Interviewer: A histidine sits on a helix in this site, with two tyrosines and an arginine sharing the surface. The target is a DUF2325 domain-containing protein from Bacillales: MKKIAIIGGDNQKGYNKKFKAFDCEVKYHDGRMKRTGVKNYFGNLLKDVDCVILILSAVSHGTMYAVKEVATDLGIKVVYQRSKGISGVVQAVHDNVAFY

Our starting minibinder, of 93 residues, is the first incumbent: SSSVLLGLSLEELEEYLAEQGFDENDEEAQDYFNPEDFKDVDIEKDLKFLREILEQNGFSEKVIEKYLSLRRAFLESGDPKYAFLLKQLMDSQ

Predicted structure:
């Protein structure tokens, strides 16, 4: 079972439903920066995920850097993309994560 | 709109901001680009990384150059007008 983090976007329920059909767990964050505990928060959110999808238009730059730093420390791939739509996010996961 | 923003110098941006109704207390823009979250950032390394990401995502060179120019100005000054402009540029893409 693959675990994917989606950072940004506006359709958490749609992401969860779509990826559940592919036996893929979604961890979601809306991309807004929290003032305190940002690295600890993302450390807990991103542990054990296979890939992070980060929606460029929907995330604060502070969120982007926190995710980048944490994912680097954990050895996790981050896919930075423009599309927030379910089809675009599914395509990004298929392009960057093996589902053999 | 987005094409006008791309053609403006930094000085011309002050008039543009006034026309757009920029409010330096815009909490949404400040939440999106808060300078306190970047105080330890190596600016040149940051801009190089961001350029690569924007190129990989098919942003035009003109948009990339403007975005990085505004990003540098934001990181150097912390001025909320640059946060507003960065958000406006990205929203137009």
């Amino acid at each position: 079972m693959k675990k994917i983090a989606i950072i940004g976007g506006d359709n958490q329920k749609g992401y969860n439903k779509k990826f559940k059909a592919f036996d893929c767990e979604v961890k979601y964050h809306d991309g807004r920066m929290k003032r305190t505990g940002v690295k600890n928060y993302f450390g807990n959110l991103l542990k054990d995920v296979d890939c992070v999808i980060l929606i460029l238009s929907a995330v604060s730059h502070g969120t982007m850097y926190a995710v980048k730093e944490v994912a680097t420390d954990l050895g996790i791939k981050v896919v930075y993309q423009r599309s927030k739509g379910i089809s675009g996010v599914v395509q990004a996961v298929h392009d960057n994560v093996a589902f053999y | 709109s987005s094409s006008v923003l791309l053609g403006l110098s930094l000085e011309e941006l002050e008039e543009y901001l006034a026309e757009q109704g920029f409010d330096e207390n815009d909490e949404e823009a400040q939440d999106y680009f808060n300078p306190e979250d970047f105080k330890d950032v190596d600016i040149e390394k940051d801009l190089k990384f961001l350029r690569e990401i924007l190129e990989q995502n098919g942003f035009s060179e003109k948009v990339i150059e403007k975005y990085l120019s505004l990003r540098r100005a934001f990181l150097e000054s912390g001025d909320p007008k640059y946060a507003f402009l960065l958000k406006q540029l990205m929203d137009s893409q």

Designer: Every structure and outcome we discuss is a model's prediction, not an experimental result.

Interviewer: Is swapping the binder's Ile53 to Trp an upgrade or a downgrade?

Designer: A predicted downgrade. Ile53, on helix 4, rests against target Leu56 and Tyr80, while the variant has no reliable placement. Tryptophan may be too bulky there.

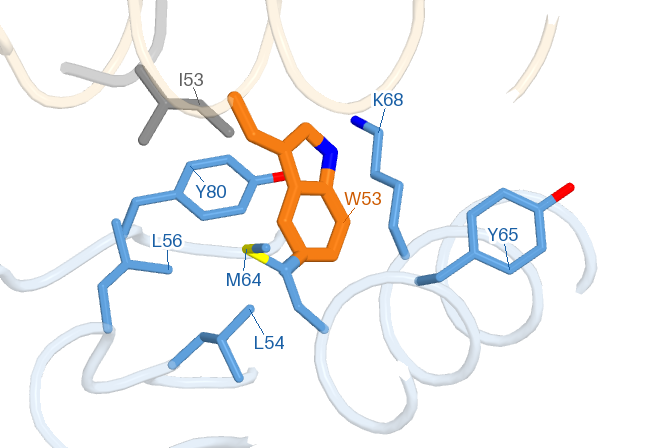
Ile53 to Trp near target Leu56, Met64 and Tyr80, with the old side chain gray, the new orange and the target's residues blue. These views use one predicted model apiece and draw its polar contacts as dashes; only those that persist from model to model count as bonds in the text.

Interviewer: Does Asn34 to Phe with Asp46 to Gly at least match the incumbent?

Designer: No, it is predicted to fall short. Loop residue Asn34 only grazes target Arg35, while Asp46 on helix 4 touches and hydrogen-bonds to target Tyr65. The variant's position is uncertain. Glycine removes that side chain and may loosen the helix, but either swap could be responsible.

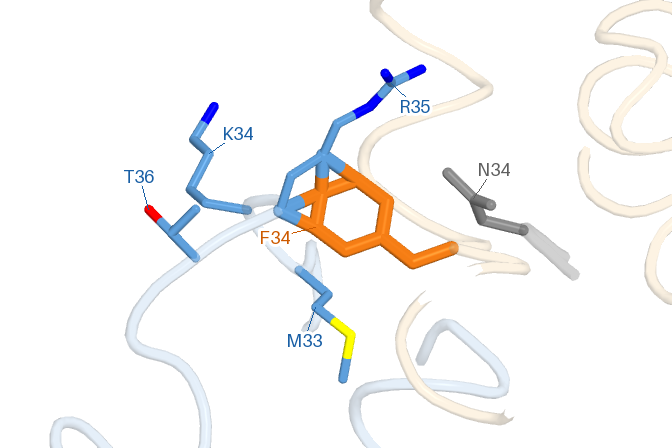
Asn34 to Phe beside target Lys34, Arg35 and Thr36.

Interviewer: Asp40 to Glu with Asp46 to Tyr: gain, loss or wash?

Designer: A large predicted gain, and our new incumbent. Loop position 40 makes no lasting contact either way. Tyr46 lies against target Tyr65, hydrogen-bonds to its backbone and also reaches target Lys68 as the binder shifts. The ring's broader surface probably helps, though the swaps aren't separated.

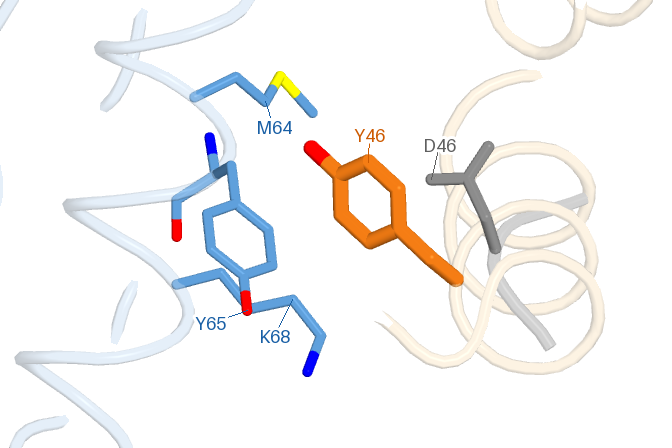
Asp46 to Tyr with target Met64, Tyr65 and Lys68.

Interviewer: Which way does binding move with Ser3 to Glu and Tyr46 to Asp?

Designer: Downward, in the prediction. Position 3, on helix 1, stays off the target. Asp46 still engages target Tyr65 but misses Lys68, which fits the idea that the ring is useful.

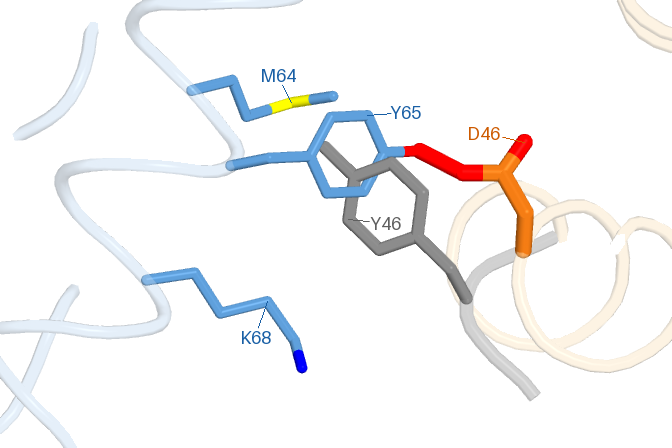
Tyr46 to Asp with target Met64, Tyr65 and Lys68.

Interviewer: Does Asn57 to Met with Phe59 to Tyr make a weaker or stronger partner?

Designer: Much weaker, as modelled. Asn57, on helix 4, hydrogen-bonds to the backbone of target Tyr80 and Arg82, and loop residue Phe59 leans on that arginine. No dependable pose emerges for the variant. Methionine cannot reproduce the amide's bonds, a plausible cause, though Tyr59 may contribute.

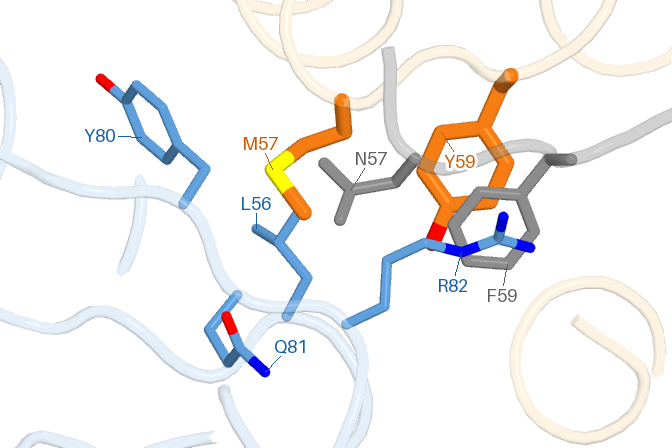
Asn57 to Met and Phe59 to Tyr near target Tyr80, Gln81 and Arg82.

Interviewer: I only have budget for improvements. Does Tyr32 to Phe qualify?

Designer: It doesn't; predicted binding is about flat. Either ring, on helix 3, lies along target Met33, Lys34 and Arg35. A backbone hydrogen bond to Met33 disappears at little apparent cost. We keep Tyr32.

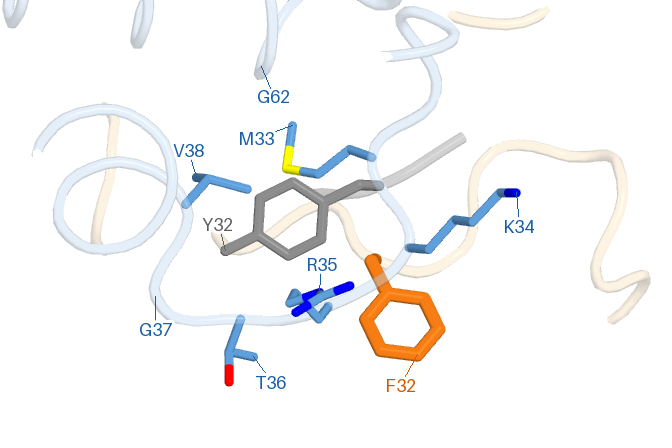
Tyr32 to Phe beside target Met33, Lys34 and Arg35.

Interviewer: Is Tyr32 to Phe plus Phe49 to Leu an upgrade or a downgrade?

Designer: A steep predicted downgrade. Phe49, on helix 4, normally presses against target Lys68 and Tyr80, and this variant can't be placed with confidence. Since Phe32 alone is tolerated, suspicion falls on Leu49.

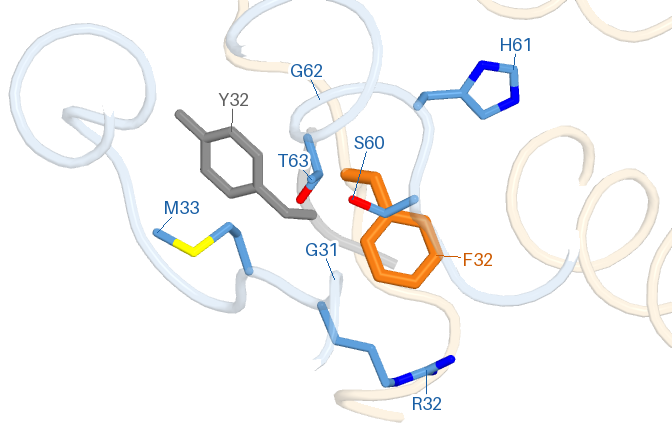
Tyr32 to Phe, overlaid on the earlier pose, near target Met33, Ser60 and His61.

Interviewer: I need something as good as the incumbent. Does Phe49 to Leu alone clear that bar?

Designer: No, its prediction falls far short, again without a clear pose. This swap is enough to do the damage. Leucine is hydrophobic too, but probably cannot span target Lys68 and Tyr80 as a flat ring does.

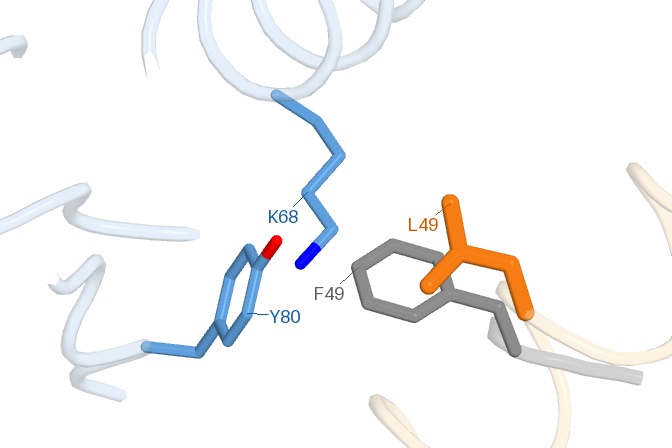
Phe49 to Leu with target Lys68 and Tyr80.

Interviewer: Quick check on Phe59 to Asp: gain, loss or wash?

Designer: A heavy computed loss. Aspartate might seem a natural partner for target Arg82, yet no convincing complex forms. The ring's packing against that arginine seems to matter more than an opposite charge.

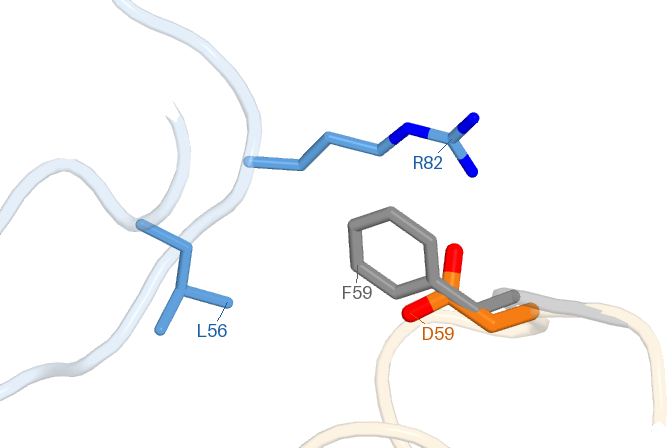
Phe59 to Asp, overlaid on the earlier pose, near target Leu56 and Arg82.

Interviewer: In which direction does Arg71 to Val take binding?

Designer: Sharply upward in the model, so it becomes the incumbent. Arg71, on helix 5, hydrogen-bonds to target His61, which valine merely brushes. The binder resettles, bringing its Tyr32 and Phe33 against His61, with a backbone hydrogen bond from Tyr32. Removing the long, charged side chain may make room for that fit.

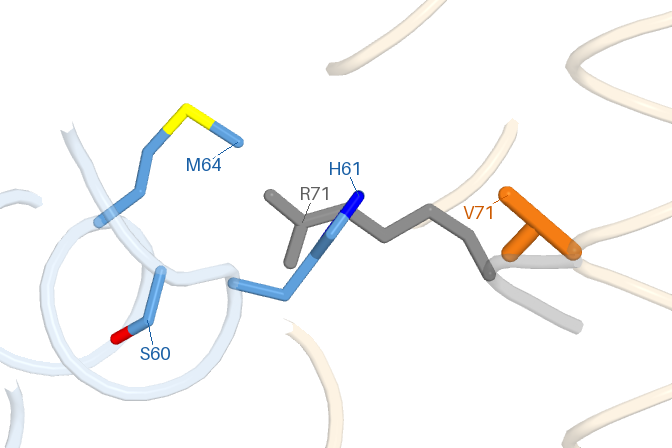
Arg71 to Val near target Ser60, His61 and Met64.

Interviewer: Is the variant with Asp31 to Ser and Ile53 to Leu weaker or stronger?

Designer: Weaker, the prediction suggests. Position 31, on helix 3, only skims the target either way. Leu53 keeps target Tyr80 but trades Met64 for Leu56, and binder Met90 leaves target Ser57. Side-chain shape may matter, but neither swap is isolated.

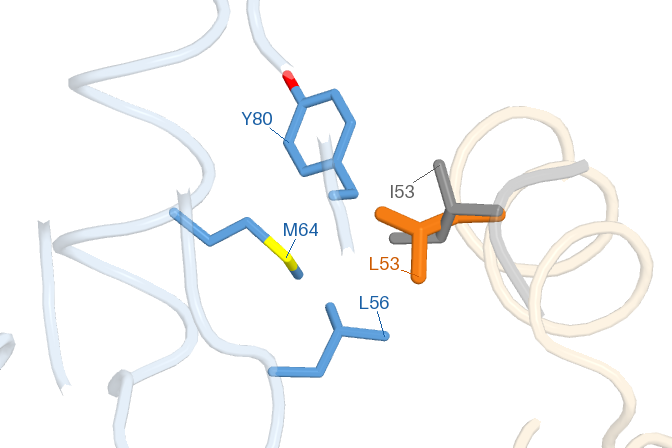
Ile53 to Leu among target Leu56, Met64 and Tyr80.

Interviewer: Does Tyr46 to Asp with Phe49 to Leu earn a place in my budget?

Designer: It doesn't; expected binding drops steeply. In this incumbent, Tyr46 hydrogen-bonds to target His61 and touches Tyr65, while Phe49 covers target Met64, Lys68 and Tyr80. With both rings gone, the pose is unresolved.

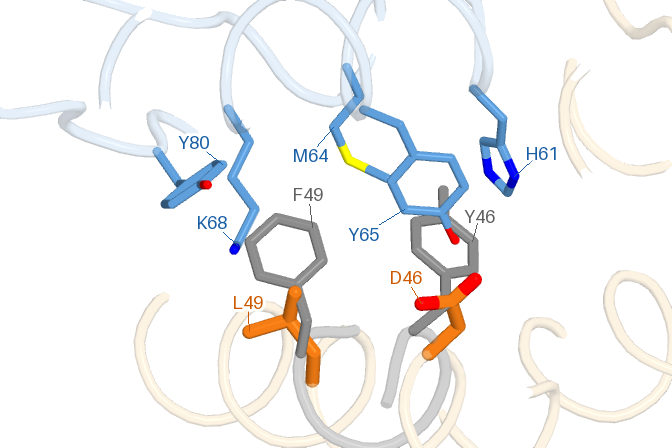
Tyr46 to Asp and Phe49 to Leu near target His61, Tyr65, Lys68 and Tyr80.

Interviewer: Leu5 to Ile with Asp31 to Lys: upgrade or downgrade?

Designer: A modelled downgrade. Position 5, on helix 1, has no stable contact before or after. Lys31 brings a positive charge near target Lys34, so repulsion is a reasonable guess.

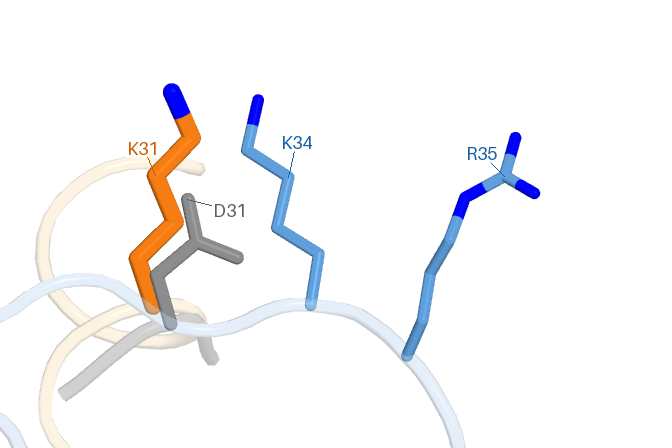
Asp31 to Lys beside target Lys34 and Arg35.

Interviewer: Is Asp31 to Lys with Tyr46 to Asp at least the incumbent's equal?

Designer: No, it is predicted to fall far below, with no trustworthy pose. Possible repulsion at Lys31 may compound the loss of the ring against target His61 and Tyr65.

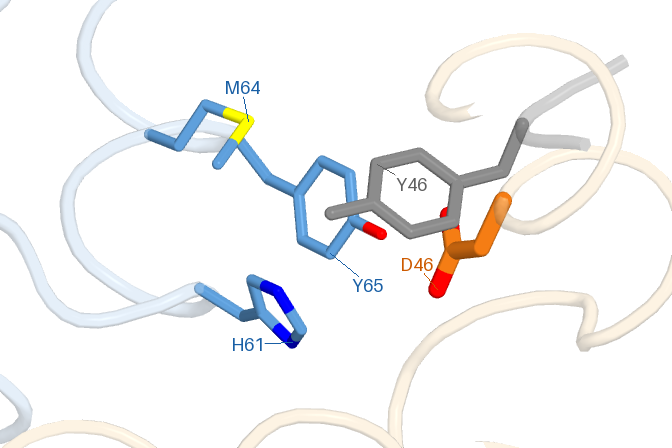
Tyr46 to Asp with target His61, Met64 and Tyr65.

Interviewer: And Tyr32 to Phe with Tyr46 to Asp: gain, loss or wash?

Designer: A large predicted loss. Phe32 keeps the backbone bond to target His61, but Asp46 lets go of that histidine and holds only target Tyr65. New contacts, including a salt bridge from binder Glu28 to target Arg32, apparently don't compensate.

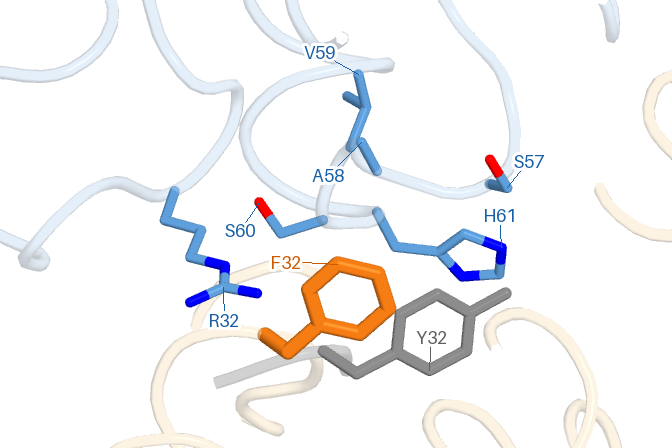
Tyr32 to Phe near target Ala58, Val59, Ser60 and His61.

Interviewer: Which way, if any, does Asp91 to Tyr move binding?

Designer: Far downward, as computed. Asp91, on helix 6, has no regular partner, whereas tyrosine reaches target Ser57 and Ala58. The binder shifts and its Tyr32 loses hold of target His61, so the added contact may displace better ones.

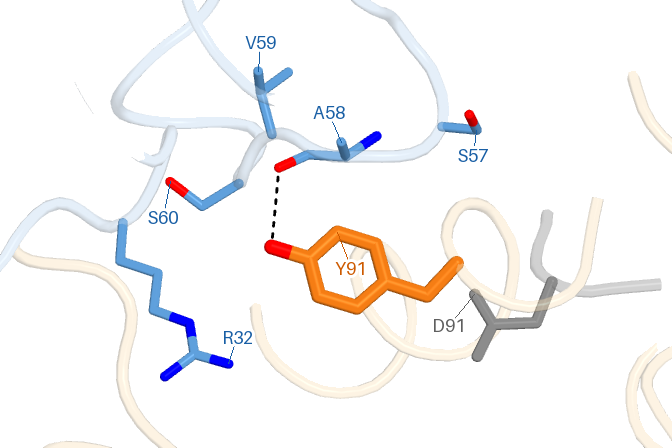
Asp91 to Tyr near target Ser57 and Ala58.

Interviewer: Does Asn57 to Phe with Phe59 to Glu give a weaker or stronger partner?

Designer: Far weaker, by prediction. Glu59 forms a salt bridge with target Arg82, and Phe57 lies against target Leu56, Tyr80 and Arg82. But Asn57's hydrogen bonds and Phe59's ring are gone, and together they seem worth more.

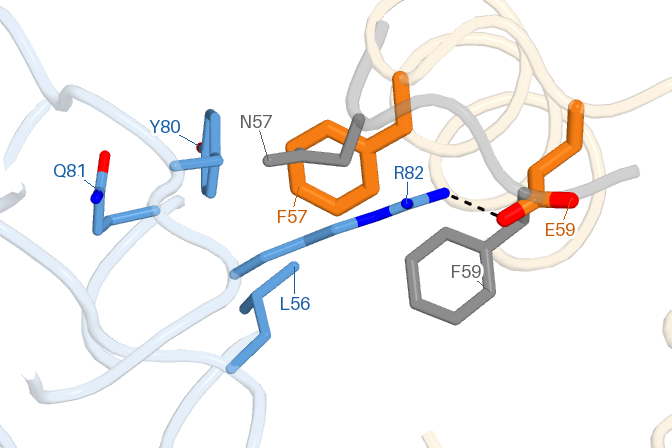
Asn57 to Phe and Phe59 to Glu near target Leu56, Tyr80 and Arg82.

Interviewer: On this incumbent, does Tyr32 to Phe alone qualify as an improvement?

Designer: It doesn't; modelled binding is roughly unchanged. Phe32 still touches target His61 and keeps the backbone bond, suggesting the hydroxyl is dispensable.

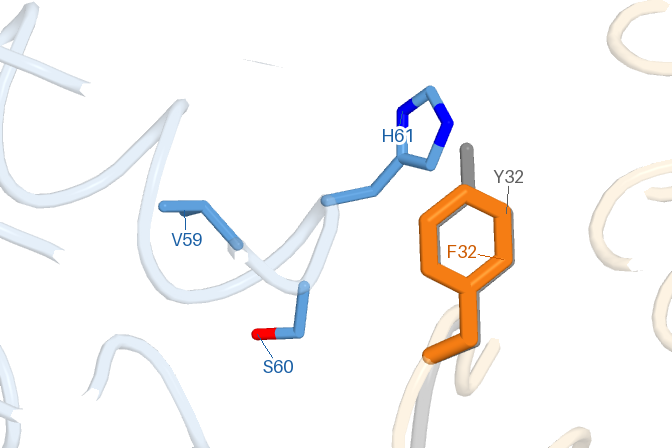
Tyr32 to Phe beside target Val59, Ser60 and His61.

Interviewer: Which design comes out best overall?

Designer: The one carrying Asp40 to Glu, Asp46 to Tyr and Arg71 to Val, predicted to bind far better than the start: SSSVLLGLSLEELEEYLAEQGFDENDEEAQDYFNPEDFKEVDIEKYLKFLREILEQNGFSEKVIEKYLSLVRAFLESGDPKYAFLLKQLMDSQ

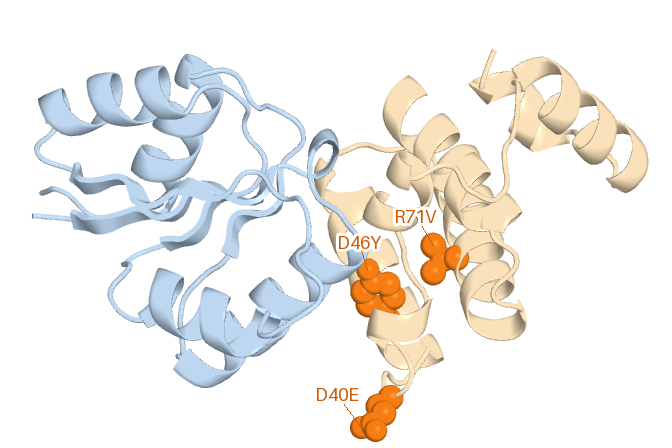
The final complex, target pale blue and binder pale orange, with the side chains that differ from the start as orange spheres.

Interviewer: So what does this target want from a binder?

Designer: The predictions favor aromatic rings on helix 4: Tyr46 against target His61 and Tyr65, and Phe49 against target Met64, Lys68 and Tyr80, with the binder's compact Ile53 alongside. Around target Arg82, they favor the binder's Asn57 for hydrogen bonds to the backbone and Phe59 for packing. Binder position 32 accepts tyrosine or phenylalanine, and 71 does better with small valine than with arginine.

They disfavor losing the binder's rings at 46, 49 or 59, adding tryptophan at 53 or tyrosine at 91, and probably a positive charge at 31. An extra contact or salt bridge appears to be a poor trade when it disturbs that core.